This site on a Cyclobacterium regulator of nucleoside diphosphate kinase presents a mixed chemical problem. Aromatic and aliphatic side chains are spread across strands, loops and a helix, with polar and charged groups among them, so a binder has to cover nonpolar surface without stranding those groups away from water or a partner. Every structure and binding outcome here comes from computation, and none from measurement.

Target sequence: MVPVIKTSDVKTILHLVNLLNPTEKTKEVGQLMREIHRARTVPDNEMPGGVIQLNSHFEIRFAESGQVIAMKLVTPKYADISQQKLSLFSPLGVALIGFREGESVEWSLPGGTRSIEILKVNDPESVPVSQ

Starting design, a 94-residue minibinder: SLSKEEKKEALKKIVYEILDLFDALYVGKLAPYPFKKFDEDAAKKYGMDVNLVEEVGKELEKKLPEFKSIKSPEEYRKLAEKFIEEQAKKYGLN

Backbone model:
Amino acid sequence: MVPVIKTSDVKTILHLVNLLNPTEKTKEVGQLMREIHRARTVPDNEMPGGVIQLNSHFEIRFAESGQVIAMKLVTPKYADISQQKLSLFSPLGVALIGFREGESVEWSLPGGTRSIEILKVNDPESVPVSQ
Amino acid sequence: SLSKEEKKEALKKIVYEILDLFDALYVGKLAPYPFKKFDEDAAKKYGMDVNLVEEVGKELEKKLPEFKSIKSPEEYRKLAEKFIEEQAKKYGLN
Repeated sequence: MVPVIKTSDVKTILHLVNLLNPTEKTKEVGQLMREIHRARTVPDNEMPGGVIQLNSHFEIRFAESGQVIAMKLVTPKYADISQQKLSLFSPLGVALIGFREGESVEWSLPGGTRSIEILKVNDPESVPVSQ
Repeated sequence: SLSKEEKKEALKKIVYEILDLFDALYVGKLAPYPFKKFDEDAAKKYGMDVNLVEEVGKELEKKLPEFKSIKSPEEYRKLAEKFIEEQAKKYGLN
């Protein structure tokens, strides 16, 4: 299963990683770079709907516990778990970027492998309307 | 109402759910514990006191550096089980 990532998000991620000092280049950042390398990169206007990308709102379920989490995927500067804003560089953010609703991803934790089901993805708001 | 054994089993499930949350969300780096909605949902799900769930999560957060230093699943589980036994003794569930 190959993640689908739009060109502008790839550029944003590469820029952010390039700004990290050595102590900030965690194993999760390394995994993110591997995922980007194997990803199918698409032009922004060809991005499929329902794929987790920067500024998506999404809902996932841990299959083992049934626990449901709803978050918005953001860059680290805007991360705030108390406001449901998940850093792209978090373990969960790295596991989910580029995957779409209805897919399940496996995620290796120190306590064992977890299965994460992507229940719902709302694309980023990109069109100004009466809001 | 739950027996001591049932409460201890609930505590074990709660601790592992909190650890999954810590691991997924970088708790301690991005935001401190507690998470009120999580605590309320877990308390309801397992029939436990919400204040107990919150206190367990706060105590577990103090151990977060130890958990993050562990690379072995067996050592991770041993540390988790040790913590669960300590909390069970603290709250009279053993």

At the start, the binder's first helix provides much of the interface: D20 forms a salt bridge with target R114, A24 makes a backbone hydrogen bond with target L92, and L25 lies against target M71, I81 and L86. Residues belong to the binder unless marked as the target's. Each mutant is made from, and compared with, the current lead, meaning the best design so far.

## Y76R

Y76R is predicted to weaken binding, and the starting design remains the current lead. The tyrosine, in helix 4, rests against target P110 and G111, whereas the arginine mutant cannot be placed reliably on the target. A flat ring probably suits this proline-glycine loop better than a flexible, charged chain.

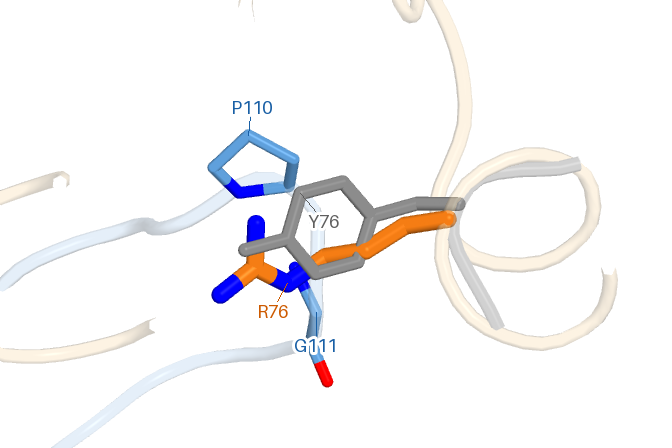
Y76R is laid onto the earlier design's pose beside target P110 and G111, with the old side chain gray, the new one orange and target residues blue. Dashes in these pictures mark polar contacts in a single prediction; the text goes by what most predictions agree on, which may be fewer bonds.

## E61M

The helix 3 substitution E61M is computed to be favorable and joins the current lead. Neither side chain keeps a steady hold on the target. Elsewhere, L21 gains contact with target Q67, and P34 replaces A31 against target I81. The effect appears indirect, perhaps through a change in how the binder's helices settle together.

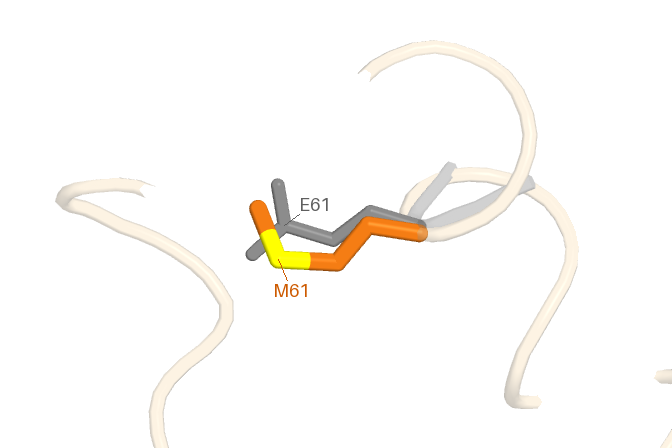
E61M is shown with no target residue near enough to draw.

## P34V

P34V is predicted to weaken binding greatly and is dropped. The loop proline lies against target I81, and with valine there is no dependable model of the complex. Both residues are small and nonpolar, but proline also restricts the backbone, so the loop may need that restraint in this particular sequence.

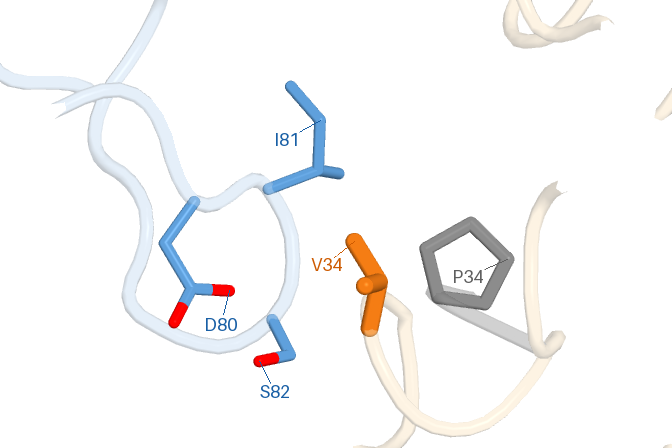
P34V is laid onto the earlier design's pose near target D80, I81 and S82.

## D23P

In helix 1, D23P is computed to be unfavorable, so aspartate stays. D23 contacts target L109 and P110, while the mutant's placement is uncertain. Proline lacks the amide hydrogen used in helical hydrogen bonding and may distort the backbone next to A24, which bonds to target L92.

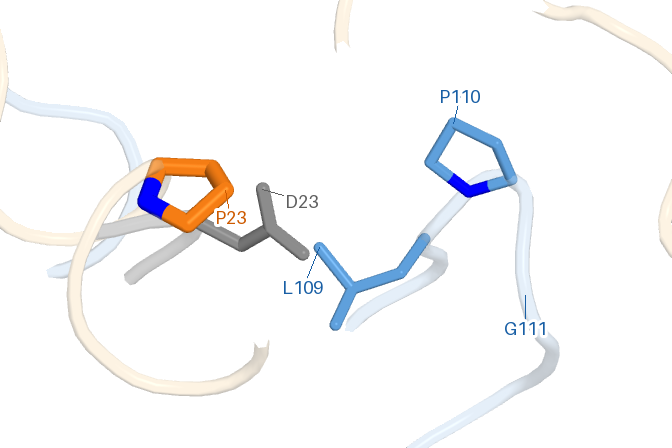
D23P is shown with target L109, P110 and G111.

## E17L, P34K and Y76F

Together, E17L, P34K and Y76F are predicted to weaken binding, and none is kept. Position 17, in helix 1, shifts from target S65 to Q67, and position 34 from target I81 to S82. F76 retains target P110 but not G111. Although Y26 gains target I81, D20 loses its packing against target R114 and L21 leaves target Q67. The cost cannot be assigned to any one substitution.

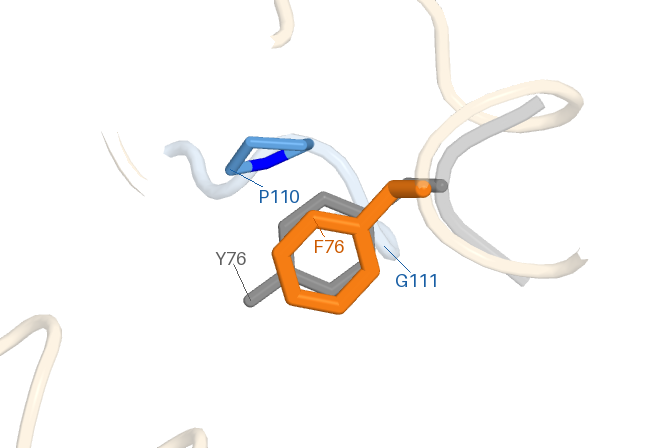
Y76F is shown beside target P110 and G111.

## Y26V, F38N and Y76M

The combination of Y26V, F38N and Y76M is computed to be strongly unfavorable and is discarded. In the current lead, loop residue Y26 meets target S90 and P91, F38 in helix 2 meets target I69, and Y76 covers target P110 and G111. The mutant has no reliable bound arrangement. Removing these aromatic rings at once plausibly sacrifices broad packing surfaces, though their separate importance is unresolved.

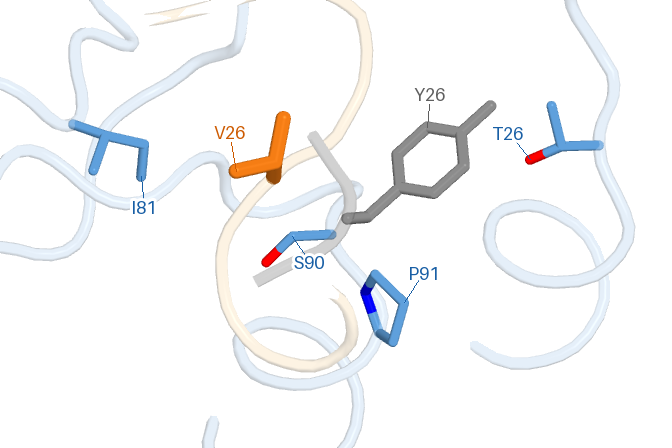
Y26V is shown with target T26, I81, S90 and P91.

## P73G

P73G leaves predicted binding about the same, and the current lead keeps proline. Either residue at this helix 4 position only grazes target P110, so there appears to be little contact to lose.

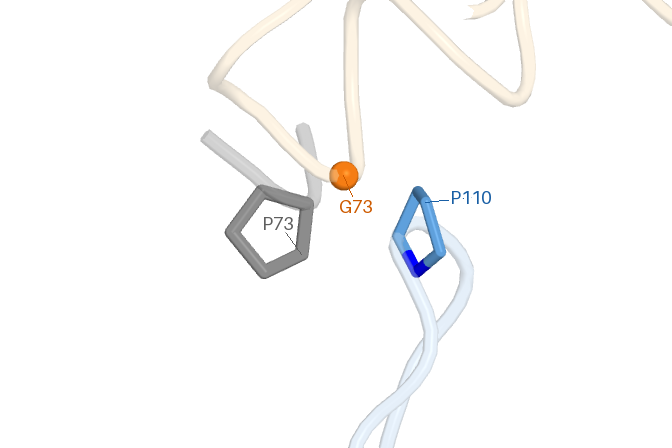
P73G is shown near target P110.

## A24R

A large loss of binding is predicted for A24R, which is not retained. The alanine sits against target W107 while its backbone hydrogen-bonds to that of target L92. With arginine, no trustworthy pose emerges. Backbones this close leave little room, and a long, charged side chain probably cannot fit among the nonpolar groups around it.

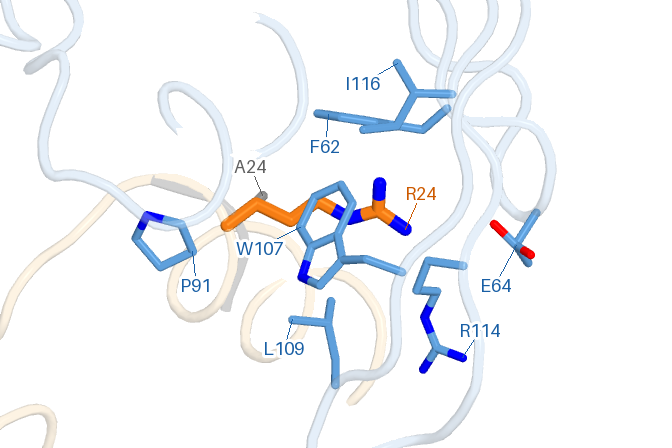
A24R is shown among target F62, E64, P91, W107, L109, R114 and I116.

## F22L

F22L is predicted to strengthen binding and is carried forward. This helix 1 position makes no persistent target contact with either side chain, but Y26 gains target I81 and P34 gains target S82. A smaller hydrophobic residue may let the binder's loop settle closer to that target loop.

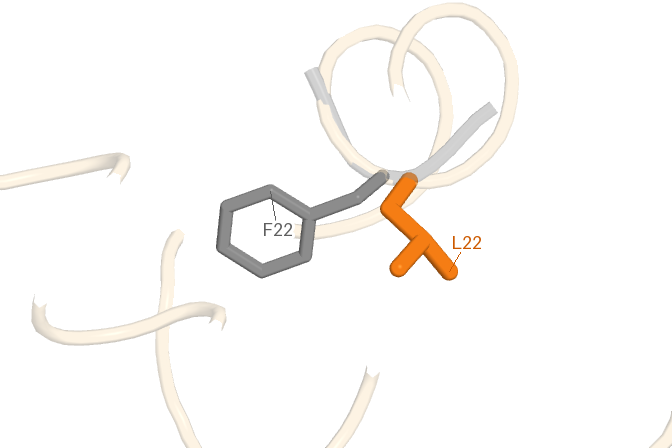
F22L is shown without target residues, as none lies close enough.

## D23E

D23E is computed to be unfavorable, leaving the current lead unchanged. Aspartate rests against target L109, whereas glutamate only brushes target P91, W107 and L109, and L25 loses target M71. Since the charge is the same, the extra length may be what fits poorly on this nonpolar patch.

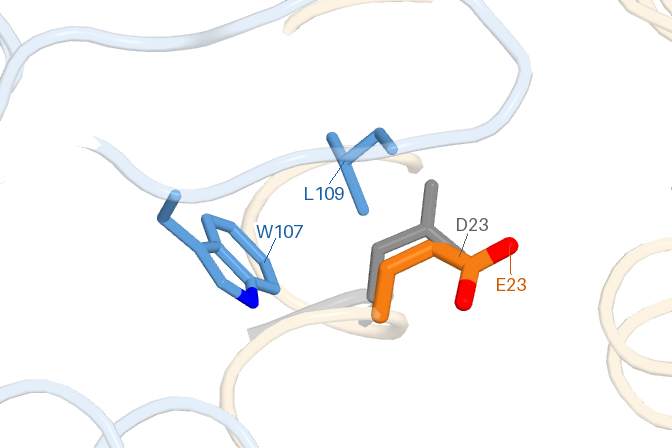
D23E is shown beside target W107 and L109.

## L30P, P34V and D49S

The loop substitutions L30P, P34V and D49S are jointly computed to be favorable, and all enter the current lead. Positions 30 and 49 have no stable target contact before or after, and V34 meets target I81 and S82 just as proline does. L21 loses target Q67 and D23 loses target L109, so the contacts do not explain the gain.

P34V alone is strongly unfavorable in the earlier prediction, so context matters. P30 might restore the loop's stiffness, but D49S and the inherited F22L could also contribute.

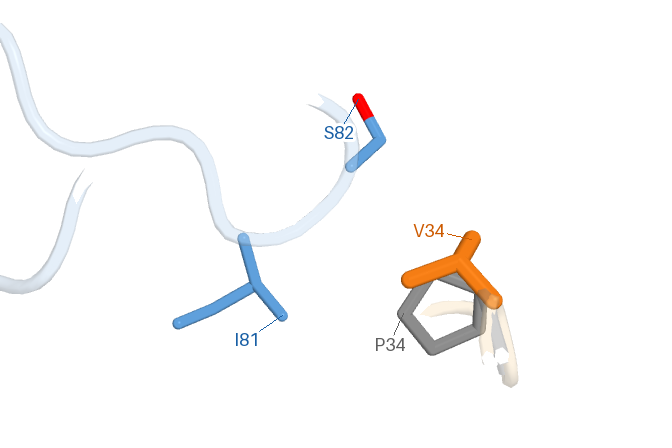
P34V is shown with target I81 and S82.

## K68R

K68R, in helix 3, is predicted to weaken binding sharply and is set aside. Lysine lightly touches target P91, while arginine forms a salt bridge with target E28. E17 also gains a hydrogen bond to target Q67 and V27 reaches target S90, but Y26 and V34 both leave target I81. The new polar interactions may be poor compensation for uncovering that hydrophobic side chain.

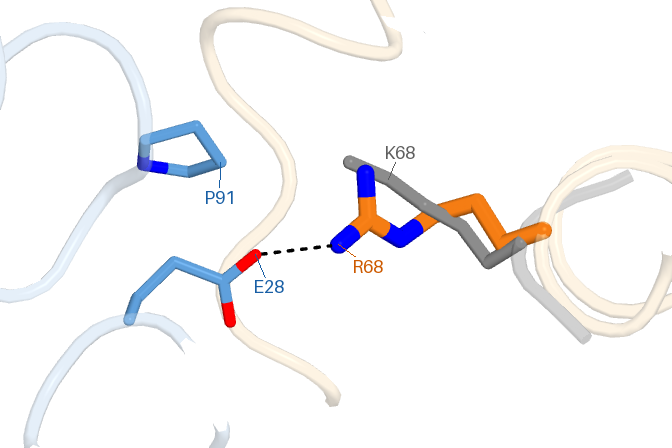
K68R is shown with target E28 and P91.

## D20E

Binding is predicted to strengthen with D20E, and this mutant becomes the current lead. The helix 1 aspartate contacts target L109 and forms a salt bridge with target R114. Glutamate instead lies against target F62 and hydrogen-bonds to target S65 and Q67. Its extra methylene seems to bring these partners within reach. The gain comes despite the nearby negative charge of target E64, the loss of L25's contact with target M71, and the loss of K45's hydrogen bond to the backbone of target S65.

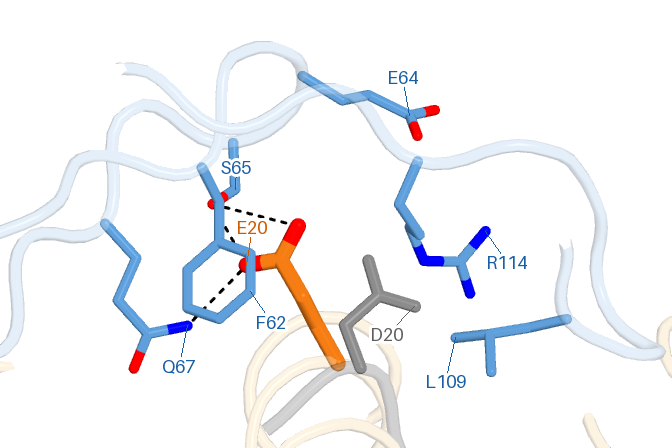
D20E is shown among target F62, E64, S65, Q67, L109 and R114.

## E20D, L21F and K68F

The mutant carrying E20D, L21F and K68F is computed to be highly unfavorable and goes no further. D20 returns to target R114, giving up the glutamate's hydrogen bonds. F21 keeps target I69 and adds target F62, while F68 presses more closely on target P91 and P110. D23 and A24 also gain contacts, but E17 loses its backbone hydrogen bond with target Q67, and Y26 and V34 leave target I81. Reversing D20E probably contributes, though the phenylalanines may share responsibility.

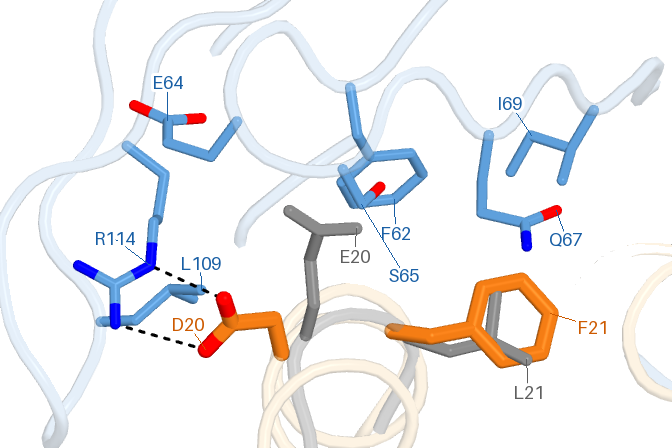
E20D and L21F are shown with target F62, E64, S65, Q67, I69, L109 and R114.

## E20F

E20F is predicted to weaken binding substantially, so glutamate stays. The ring lies against target R114 instead of target F62 and cannot supply the hydrogen bonds to target S65 and Q67. E17 also loses its bond to target Q67. L21 reaches target F62, D23 regains target L109 and K45 bonds again to target S65, apparently without making up the difference. Taken with the aspartate result, this suggests that position 20 needs both reach and a hydrogen-bond acceptor.

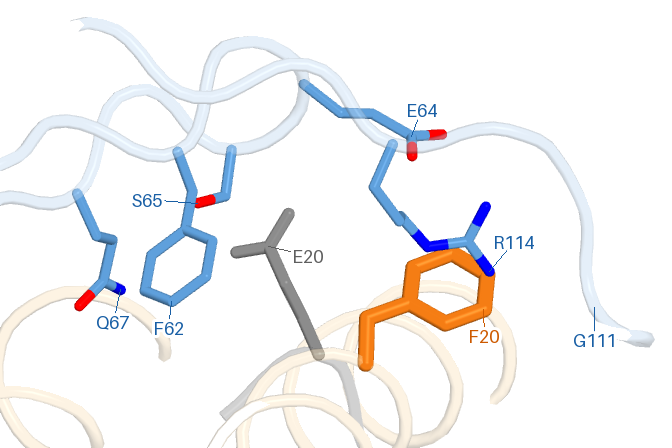
E20F is shown among target F62, E64, S65, Q67, G111 and R114.

## Y26D

Y26D is computed to be very unfavorable and is not adopted. Tyrosine covers target I81, whereas aspartate sits against target P91, close to the like charge of target E28. V34 also leaves target I81, and E17 and E20 lose their hydrogen bonds to target Q67, although D23, L25 and K45 regain contacts. Charge repulsion and lost aromatic packing are both plausible causes.

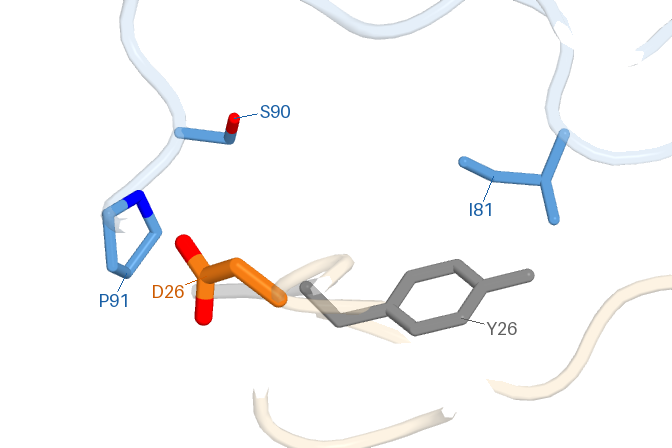
Y26D is shown with target I81, S90 and P91.

## P73V

P73V is computed to be roughly neutral, and the current lead stands. Proline skims target P110 and G111, while valine makes firmer contact with target G111. E20 gains a salt bridge with target R114, D23 meets target P110 and L25 meets target M71, but E17 loses target S65 and F38 loses target Q67. These changes may simply offset one another.

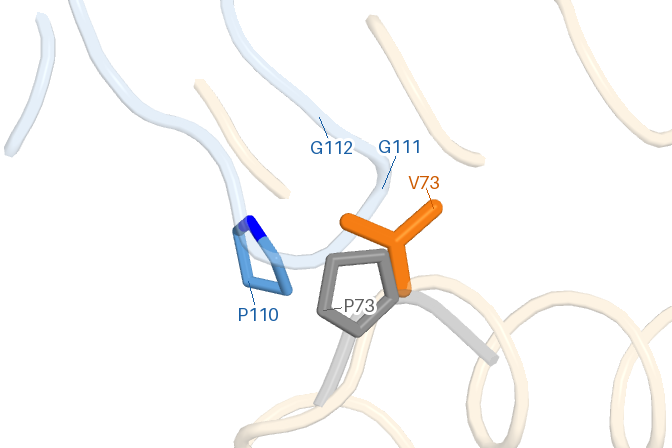
P73V is shown near target P110, G111 and G112.

## What the predictions favor

The best design overall carries D20E, F22L, L30P, P34V, D49S and E61M. It is predicted to bind far better than the starting design, with a confidently modelled interface.

Final sequence: SLSKEEKKEALKKIVYEILELLDALYVGKPAPYVFKKFDEDAAKKYGMSVNLVEEVGKELMKKLPEFKSIKSPEEYRKLAEKFIEEQAKKYGLN

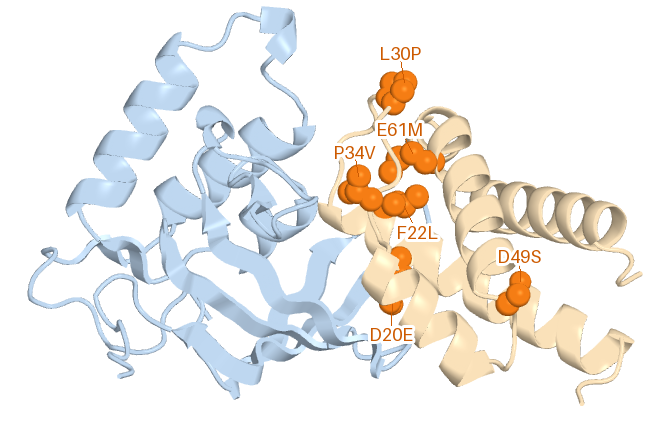
The final complex is shown with the target pale blue, the binder pale orange and side chains that differ from the start as orange spheres.

The predictions favor a first helix that combines a close fit with well-placed polar groups. A small residue suits position 24, where alanine lies against target F62 and W107 and bonds to the backbone of target L92. At position 20, glutamate reaches target S65 and Q67 and outperforms both aspartate and phenylalanine. E17 and F38 add contacts around target Q67, L21 covers target I69, and position 23 does better with aspartate than with glutamate or proline.

Nonpolar packing carries much of the remaining interface. L25, Y26, V34 and F35 gather around target I81, with valine at 34 favored only alongside other substitutions, and the ring of Y76 covers target P110 and G111. Position 73 tolerates glycine, proline or valine, while leucine at 22 and methionine at 61 appear to help indirectly. The predictions argue against arginine at 24, 68 or 76, aspartate at 26 near target E28, and new contacts that come at the expense of packing around target I81.